# Designing a nanobody against a TusA-related sulfurtransferase

The target, a TusA-related sulfurtransferase from Candidatus Planktophila limnetica: MKEIDARGLRCPQPIIELSKEVTFMQAGDQVMLHSDDPATEPDLVAWSRMTGNVFDKKSKDLFVITKLSER

The starting nanobody: QVQLVESGGGLVQAGGSLRLSCAASGFTSSRYIMYWYRQAPGKEREWVAAILSDDGKTRYADSVKGRFTISRDNAKNTVYLQMNSLKPEDTAVYYCNVLEVYDDGRSTTYWGQGTQVTVSA

Modelled complex:
């Protein structure tokens, strides 16, 4: 599973880095996002609503992203 | 609680076939993605196949394309992995993995206990 290290970055940068990687993924693929910005989780909720992709918060600073959108 | 129970593993000769089943229960959502993973001795767990909930689209790792088929019986909440033309390299513990998807974009991952597949030369 690919990993994105966005620790130390702040809103909106963790989502920007995630979006870059997700663009090249296929539906069903997963990526790990490391982020210590408290804004990342609410940003992921909004991002999920806009894109149709989903996330699983594994810990305070770790999220698993699953691409569900064909787009 | 979501529970996943794999079955259908066993010992088979190279060139043979097996059908694995994963019976799932306890979902609170109607949207979920089902995966098969496997782990050979001394190796990392690797993805094998996926079946997406929306339209039943399937995806396979290159190492199993053309030999393995994932399918799903929604009435039984069961996913299958049909494994044909088995090779000794397919020897592994096979795991069912389910991603349950919620309306707010959150998801939760669940794993089964695994079923052993052994392919003898």
């Amino acid at each position: 599973m690919k990993e994105i290290d966005a620790r130390g970055l702040r809103c909106p940068q963790p989502i920007i880095e995630l979006s870059k990687e997700v663009t090249f993924m296929q539906a069903g693929d997963q990526v790990m996002l490391h982020s210590d910005d408290p804004a990342t989780e609410p940003d992921l909720v909004a991002w999920s609503r806009m894109t149709g992709n989903v996330f699983d918060k594994k810990s305070k600073d770790l999220f698993v992203i699953t691409k569900l959108s064909e787009r | 609680q979501v529970q996943l129970v794999e079955s259908g593993g066993g010992l088979v000769q190279a060139g043979g076939s097996l059908r694995l089943s994963c019976a799932a229960s306890g979902f609170t959502s109607s949207r979920y993605i089902m995966y098969w993973y496997r782990q050979a001795p001394g190796k990392e767990r690797e993805w094998v196949a996926a079946i997406l909930s929306d339209d039943g689209k399937t995806r396979y790792a290159d190492s199993v394309k053309g030999r393995f088929t994932i399918s799903r019986d929604n009435a039984k909440n069961t996913v299958y992995l049909q494994m044909n033309s088995l090779k000794p390299e397919d020897t592994a513990v096979y795991y069912c993995n389910v991603l349950e998807v919620y309306d707010d974009g959150r998801s939760t991952t669940y794993w089964g206990q695994g079923t052993q597949v052994t392919v003898s030369a």

The site spans the target's strand residues Gly28 to Gln30, Val54 to Asp56, Lys58 and Thr66, a helical face carrying Val45, Ser48 and Arg49, and loop residues including Gln26, Ala27, Leu68 and Glu70. At the start, the nanobody's CDR2 meets Gln26, Ala27, Asp29 and Glu70, while CDR1 reaches Gly28 and Leu68. CDR3 lies along Val54 to Asp56 and pairs its backbone with that of Phe55.

Residues are numbered sequentially along each chain, with no antibody numbering scheme. All structures and outcomes here are computed, and none has been checked by experiment.

1. The first round makes two swaps in CDR3, G105I and R106Y, and together they are predicted to improve binding. Gly105 offers only a backbone hydrogen bond to the target's Phe55. Ile105 keeps that bond and lays a side chain against the target's Val45, Ser48, Arg49 and Phe55. Tyr106 gives up the arginine's salt bridge to target Glu41 and rests on Val45 and Phe55. Covering this largely nonpolar patch seems to outweigh the lost charge pair, though neither swap can be credited alone. Both are carried forward.

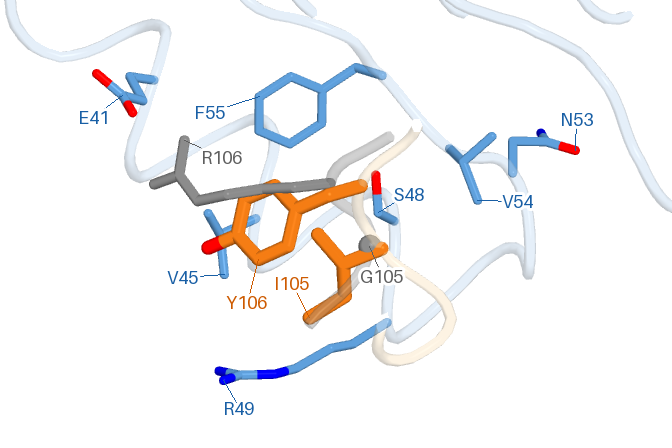
G105I and R106Y near target Glu41, Val45, Ser48, Arg49 and Phe55, with old side chains in gray, new ones in orange and target residues in blue. Dashes in these pictures mark polar contacts in a single prediction; only those that persist from model to model count as bonds in the text.

2. Y106G is predicted to impair binding severely. The tyrosine ring covers the target's Val45 and Phe55, and without it the nanobody cannot be placed reliably on the target. Glycine removes that cover and makes the backbone more flexible, either of which could account for the loss. Tyr106 stays.

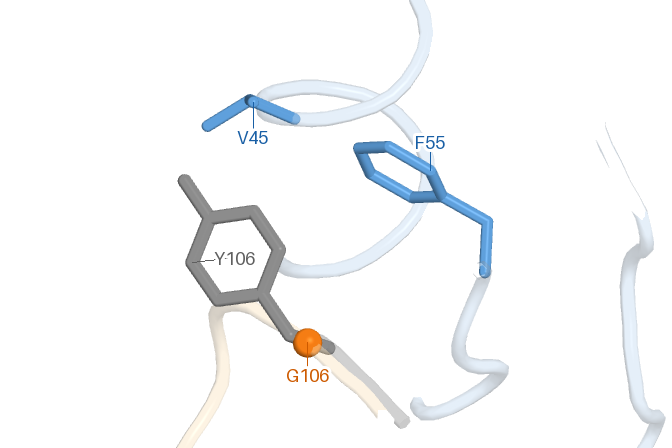
Y106G laid onto the earlier design's pose, beside target Val45 and Phe55.

3. With L99M in CDR3, the prediction is strongly impaired binding. Leu99 sits against the target's Thr66, while the methionine variant has no dependable bound structure. Both side chains are hydrophobic and similar in size, so the branched shape of leucine may be what matters here. The swap is dropped.

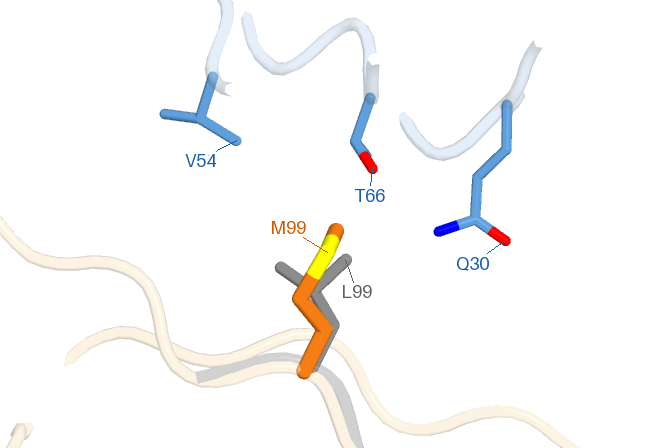
L99M superimposed on the earlier design's pose, with target Gln30, Val54 and Thr66.

4. The CDR2 swap D55N is predicted to improve binding. The nanobody's Asp55 has no lasting contact with the target, whereas Asn55 just reaches target Glu70. Elsewhere, the nanobody's Thr109 gains a hydrogen bond to target Lys58. A plausible reading is that a neutral amide relieves repulsion between two acidic side chains while keeping nearly the same shape. Asn55 joins the best design so far.

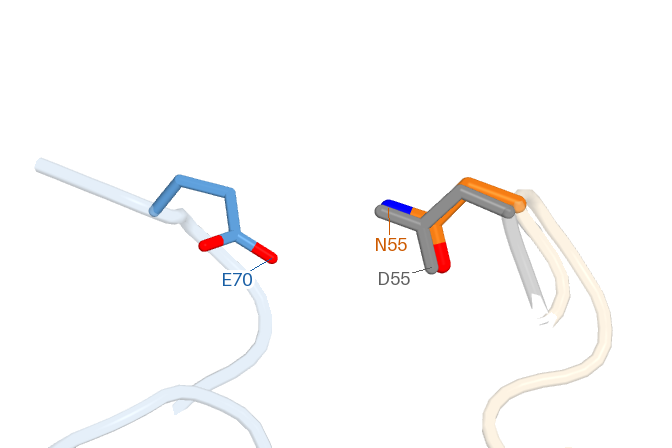
D55N beside target Glu70.

5. Y35D and I105V come together and are predicted to impair binding greatly. Beforehand, Tyr35 hydrogen-bonds to the backbone of target Gly28, and Ile105 leans on the target's Val45, Ser48 and Arg49. Afterward, no trustworthy pose emerges. Aspartate may be too short to replace the tyrosine's bond, and valine would offer the helix less surface, but their effects cannot be separated. Neither is kept.

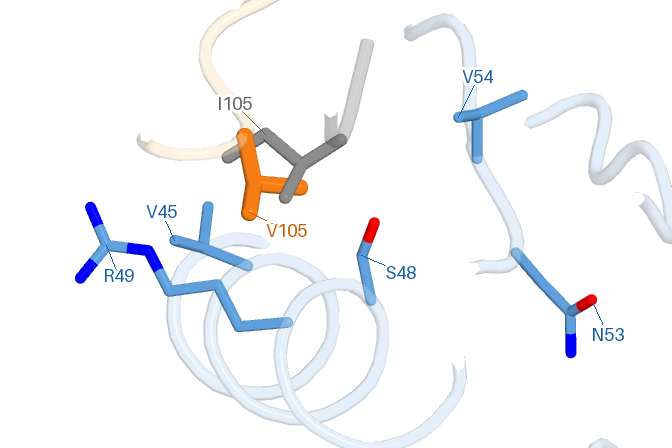
I105V with target Val45, Ser48, Arg49, Asn53 and Val54.

6. Pairing I33F with R59I is predicted to impair binding sharply. Ile33 lies against target Leu68. Arg59 rests on target Gln26, hydrogen-bonds to the backbone of Ala27 and forms a salt bridge with Asp29. The variant's placement is too uncertain to read contacts from. An isoleucine side chain cannot supply the arginine's polar bonds, and phenylalanine might crowd Leu68, so either swap could be responsible. Both are discarded.

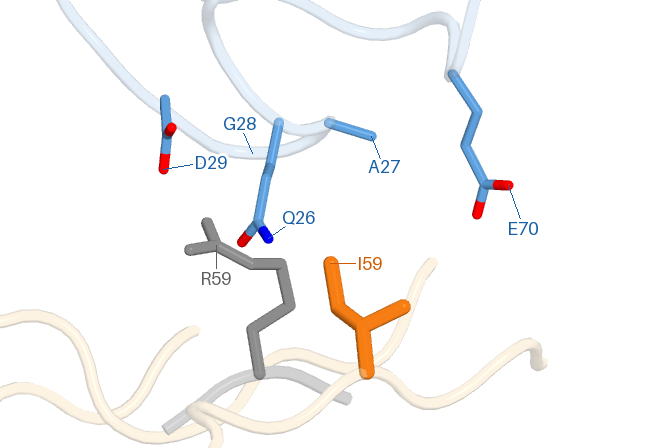
R59I with target Gln26, Ala27, Gly28, Asp29 and Glu70.

7. I105G and Y106R restore the starting CDR3, a change predicted to impair binding by a wide margin. The backbone bond to target Phe55 survives and the salt bridge to Glu41 returns, but these positions no longer cover Val45, Ser48 and Arg49. Contacts gained between nanobody Tyr35 and target Gly28, and between nanobody Val101 and target Leu68, do not compensate. This supports the reading of the first round, and Ile105 and Tyr106 remain.

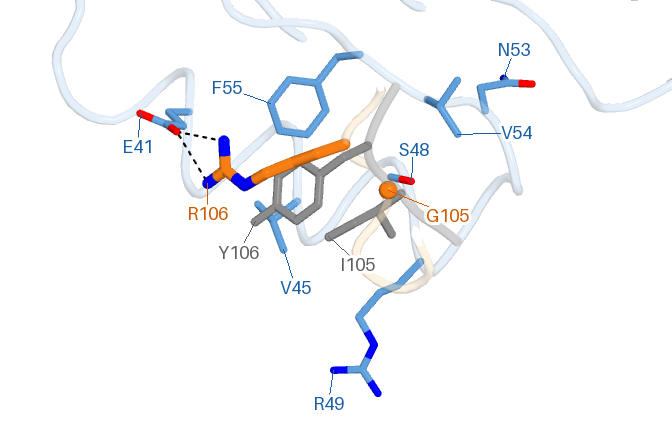
I105G and Y106R with target Glu41, Val45, Ser48, Arg49 and Phe55.

8. I33V in CDR1 and T108K in CDR3 are jointly predicted to improve binding. Val33 only grazes target Leu68, where isoleucine sits more firmly, and position 108 brushes target Asp56 both before and after. The nanobody's Asn55 gains a hydrogen bond to Glu70, while its Tyr37 and Thr109 lose theirs to Gln30 and Lys58. Lysine may suit the negative charge of Asp56, but the contacts do not clearly explain the gain. Both swaps enter the best design so far.

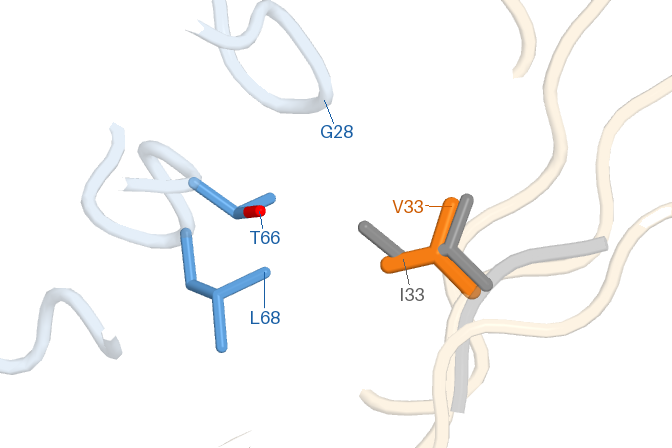
I33V with target Gly28, Thr66 and Leu68.

9. For K57R with S107A, the prediction is impaired binding. Arg57 keeps the salt bridge to target Glu70 but loses the lysine's close fit against that residue. Ala107 still touches target Val54 and pairs with the backbone of Phe55, but it lacks the hydroxyl through which serine also bonds to that backbone. Each swap gives something up, and this round cannot apportion the cost. The pair is set aside.

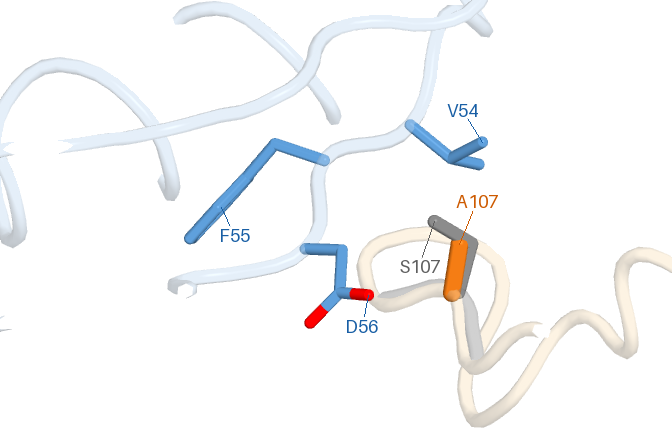
S107A with target Val54, Phe55 and Asp56.

10. L52I in CDR2 leaves predicted binding about the same. Leucine and isoleucine both rest against the target's Ala27, whose small nonpolar surface appears to accept either branching pattern. The best design so far retains Leu52.

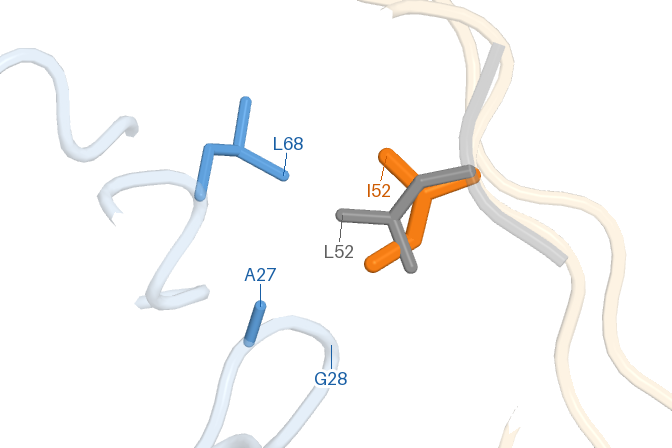
L52I with target Ala27, Gly28 and Leu68.

11. R31F and R59H together are predicted to impair binding heavily. Arg31 only skims the target's Gly52 and Leu68, whereas Arg59 engages Gln26, Ala27 and Asp29. The variant finds no convincing position on the target. Histidine is shorter than arginine and mostly uncharged, so it would probably lose the salt bridge. That fits round 6, although Arg59 changes alongside another residue in both cases. Both arginines stay.

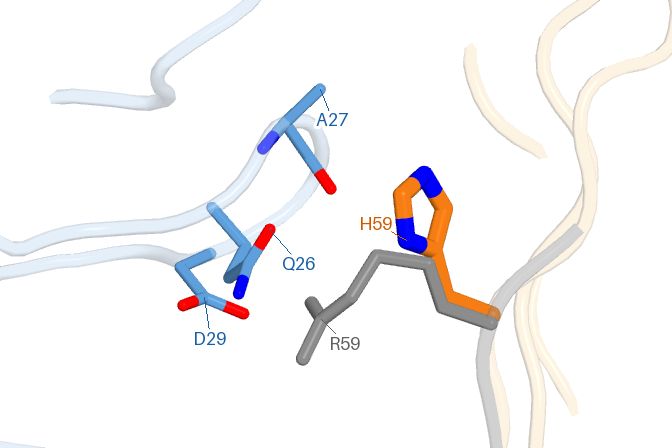
R59H laid onto the earlier design's pose, with target Gln26, Ala27 and Asp29.

12. On its own, K57R is predicted to impair binding severely. Again the salt bridge to target Glu70 persists while the snug contact disappears. The nanobody's Leu52 also comes away from Ala27, although its Arg59 gains a hydrogen bond to Gln26. The bulkier tip of arginine may shift CDR2 despite carrying the same charge. The contacts do not settle why the penalty is milder alongside S107A in round 9. Lys57 is retained.

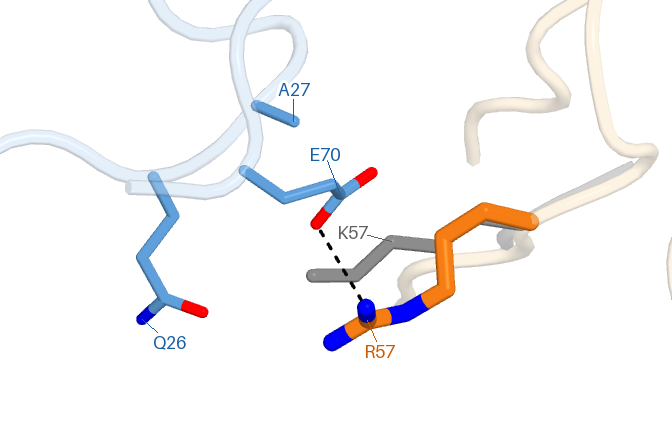
K57R with target Gln26, Ala27 and Glu70.

13. After T28I in CDR1, predicted binding is essentially unchanged. Neither threonine nor isoleucine makes a persistent contact with the target, so the added hydrophobic surface presumably has nothing to meet. The swap is not carried forward.

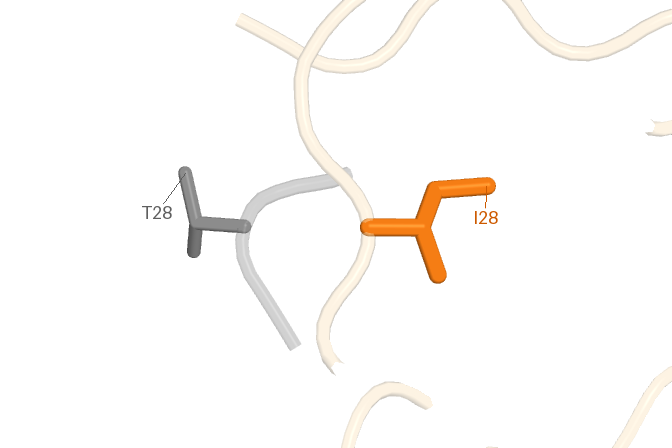
T28I, with no target residue close enough to be drawn.

14. L99V is predicted to impair binding greatly. Valine still contacts target Thr66, but the surrounding interface changes. The nanobody's Tyr35 and Tyr37 pick up contacts with Gln30, and its Arg59 bonds to Gln26, while its Leu52 leaves Ala27 and its Asn55 loses the hydrogen bond to Glu70. A shorter side chain may make the nanobody settle differently to reach Thr66. Taken with round 3, this suggests that both length and shape matter, and Leu99 stays.

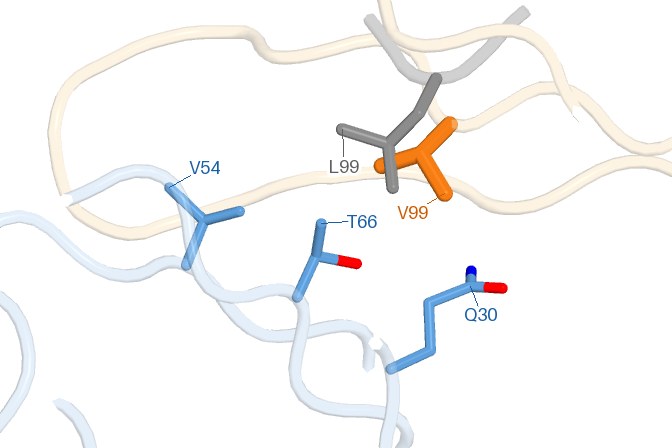
L99V with target Gln30, Val54 and Thr66.

15. The CDR3 swap Y102R makes little difference to predicted binding. Neither residue holds a contact with the target, and a new one between nanobody Tyr35 and target Gly28 brings no clear benefit. Even within a binding loop, a position that does not engage the target can evidently accept quite different chemistry. Tyr102 remains.

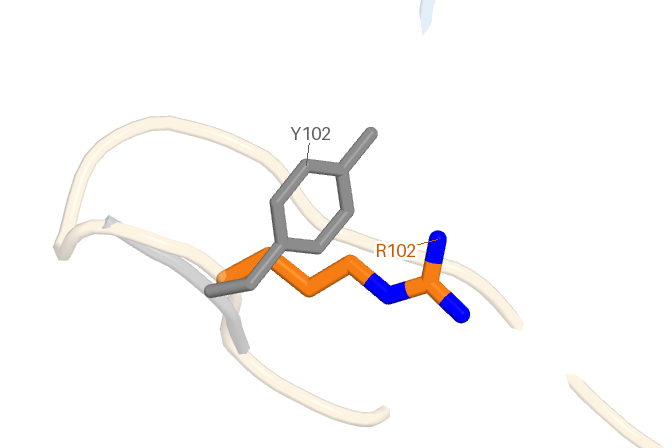
Y102R, with no target residue near enough to appear.

16. Combining L52V with L99V is predicted to impair binding. Val52 keeps the leucine's contact with target Ala27, but Val99 only brushes Gln30 and Thr66, where Leu99 sits firmly on Thr66. Elsewhere, the nanobody's Tyr35 meets Gln30, and its Arg59 and Tyr106 gain hydrogen bonds to Gln26 and Glu41. The loss is smaller than with L99V alone, so Val52 may partly accommodate the shorter residue at 99. Neither swap is adopted.

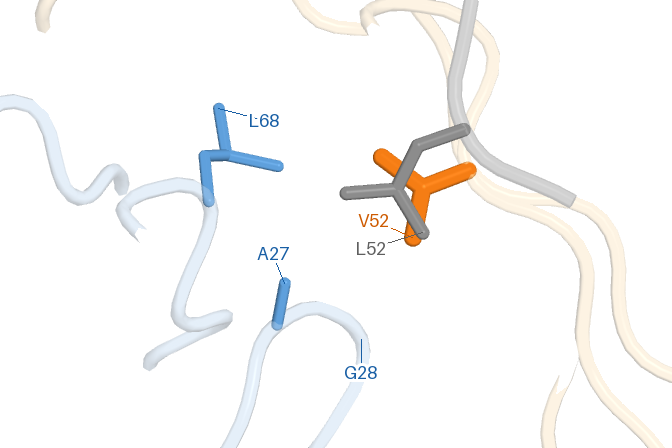
L52V with target Ala27, Gly28 and Leu68.

17. With L52N and I105W, the prediction is severely impaired binding. Leu52 lies on target Ala27, and Ile105 fits against the target's Val45, Ser48, Arg49 and Phe55. The variant yields no reliable complex. Asparagine brings a polar group to a nonpolar contact, and tryptophan may be too large for the space between helix and strand, but neither is tested alone. Both are dropped.

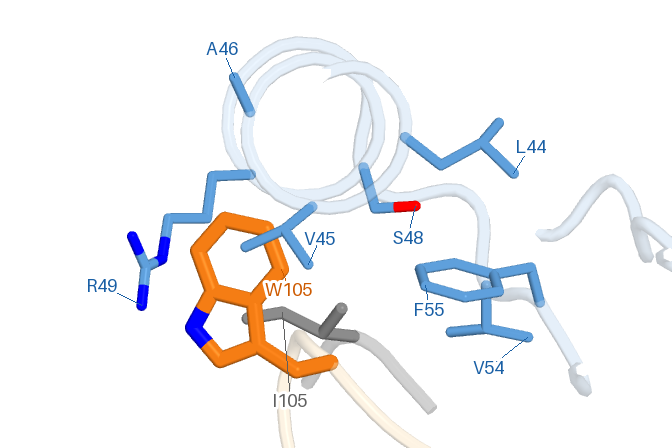
I105W placed on the earlier design's pose, with target residues including Val45, Ser48, Arg49 and Phe55.

The best design overall comes from round 8 and carries I33V, D55N, G105I, R106Y and T108K. It is predicted to bind far better than the starting nanobody, and its interface is modelled with confidence.

The final sequence: QVQLVESGGGLVQAGGSLRLSCAASGFTSSRYVMYWYRQAPGKEREWVAAILSDNGKTRYADSVKGRFTISRDNAKNTVYLQMNSLKPEDTAVYYCNVLEVYDDIYSKTYWGQGTQVTVSA

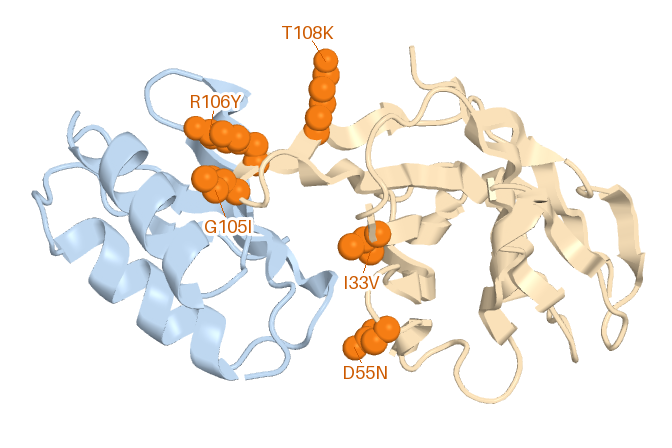
The whole final complex, with the target in pale blue, the nanobody in pale orange and the side chains that differ from the start as orange spheres.

Against this target, the predictions favor a CDR3 that pairs with the backbone of target Phe55 and covers the patch between that residue and the helix. A medium-sized hydrophobic Ile105 and an aromatic Tyr106 do this together, even at the cost of a salt bridge. The nanobody's Val101 and Ser107 lie against target Val54, and its position 99 favors leucine over methionine or valine for meeting Thr66.

Across the site, the predictions favor positive or neutral polar side chains facing the target's acids: Lys57 and Asn55 at Glu70, and probably Arg59 at Asp29. The nanobody's position 52 accepts leucine or isoleucine against Ala27, and its Tyr35 supplies a hydrogen bond to the backbone of Gly28. Val33 and Lys108 are favored as a pair, while the swaps tried at nanobody positions 28 and 102 change little.

The clearest things to avoid in the binder are glycine at 106, aspartate at 55, arginine at 57 and methionine or valine at 99. Replacing Tyr35 or Arg59, making position 52 polar and resizing Ile105 are also disfavored, though only in paired swaps. At the contact positions, keeping a side chain's charge or hydrophobicity is often not enough to preserve predicted binding, and its length and shape appear to count as well.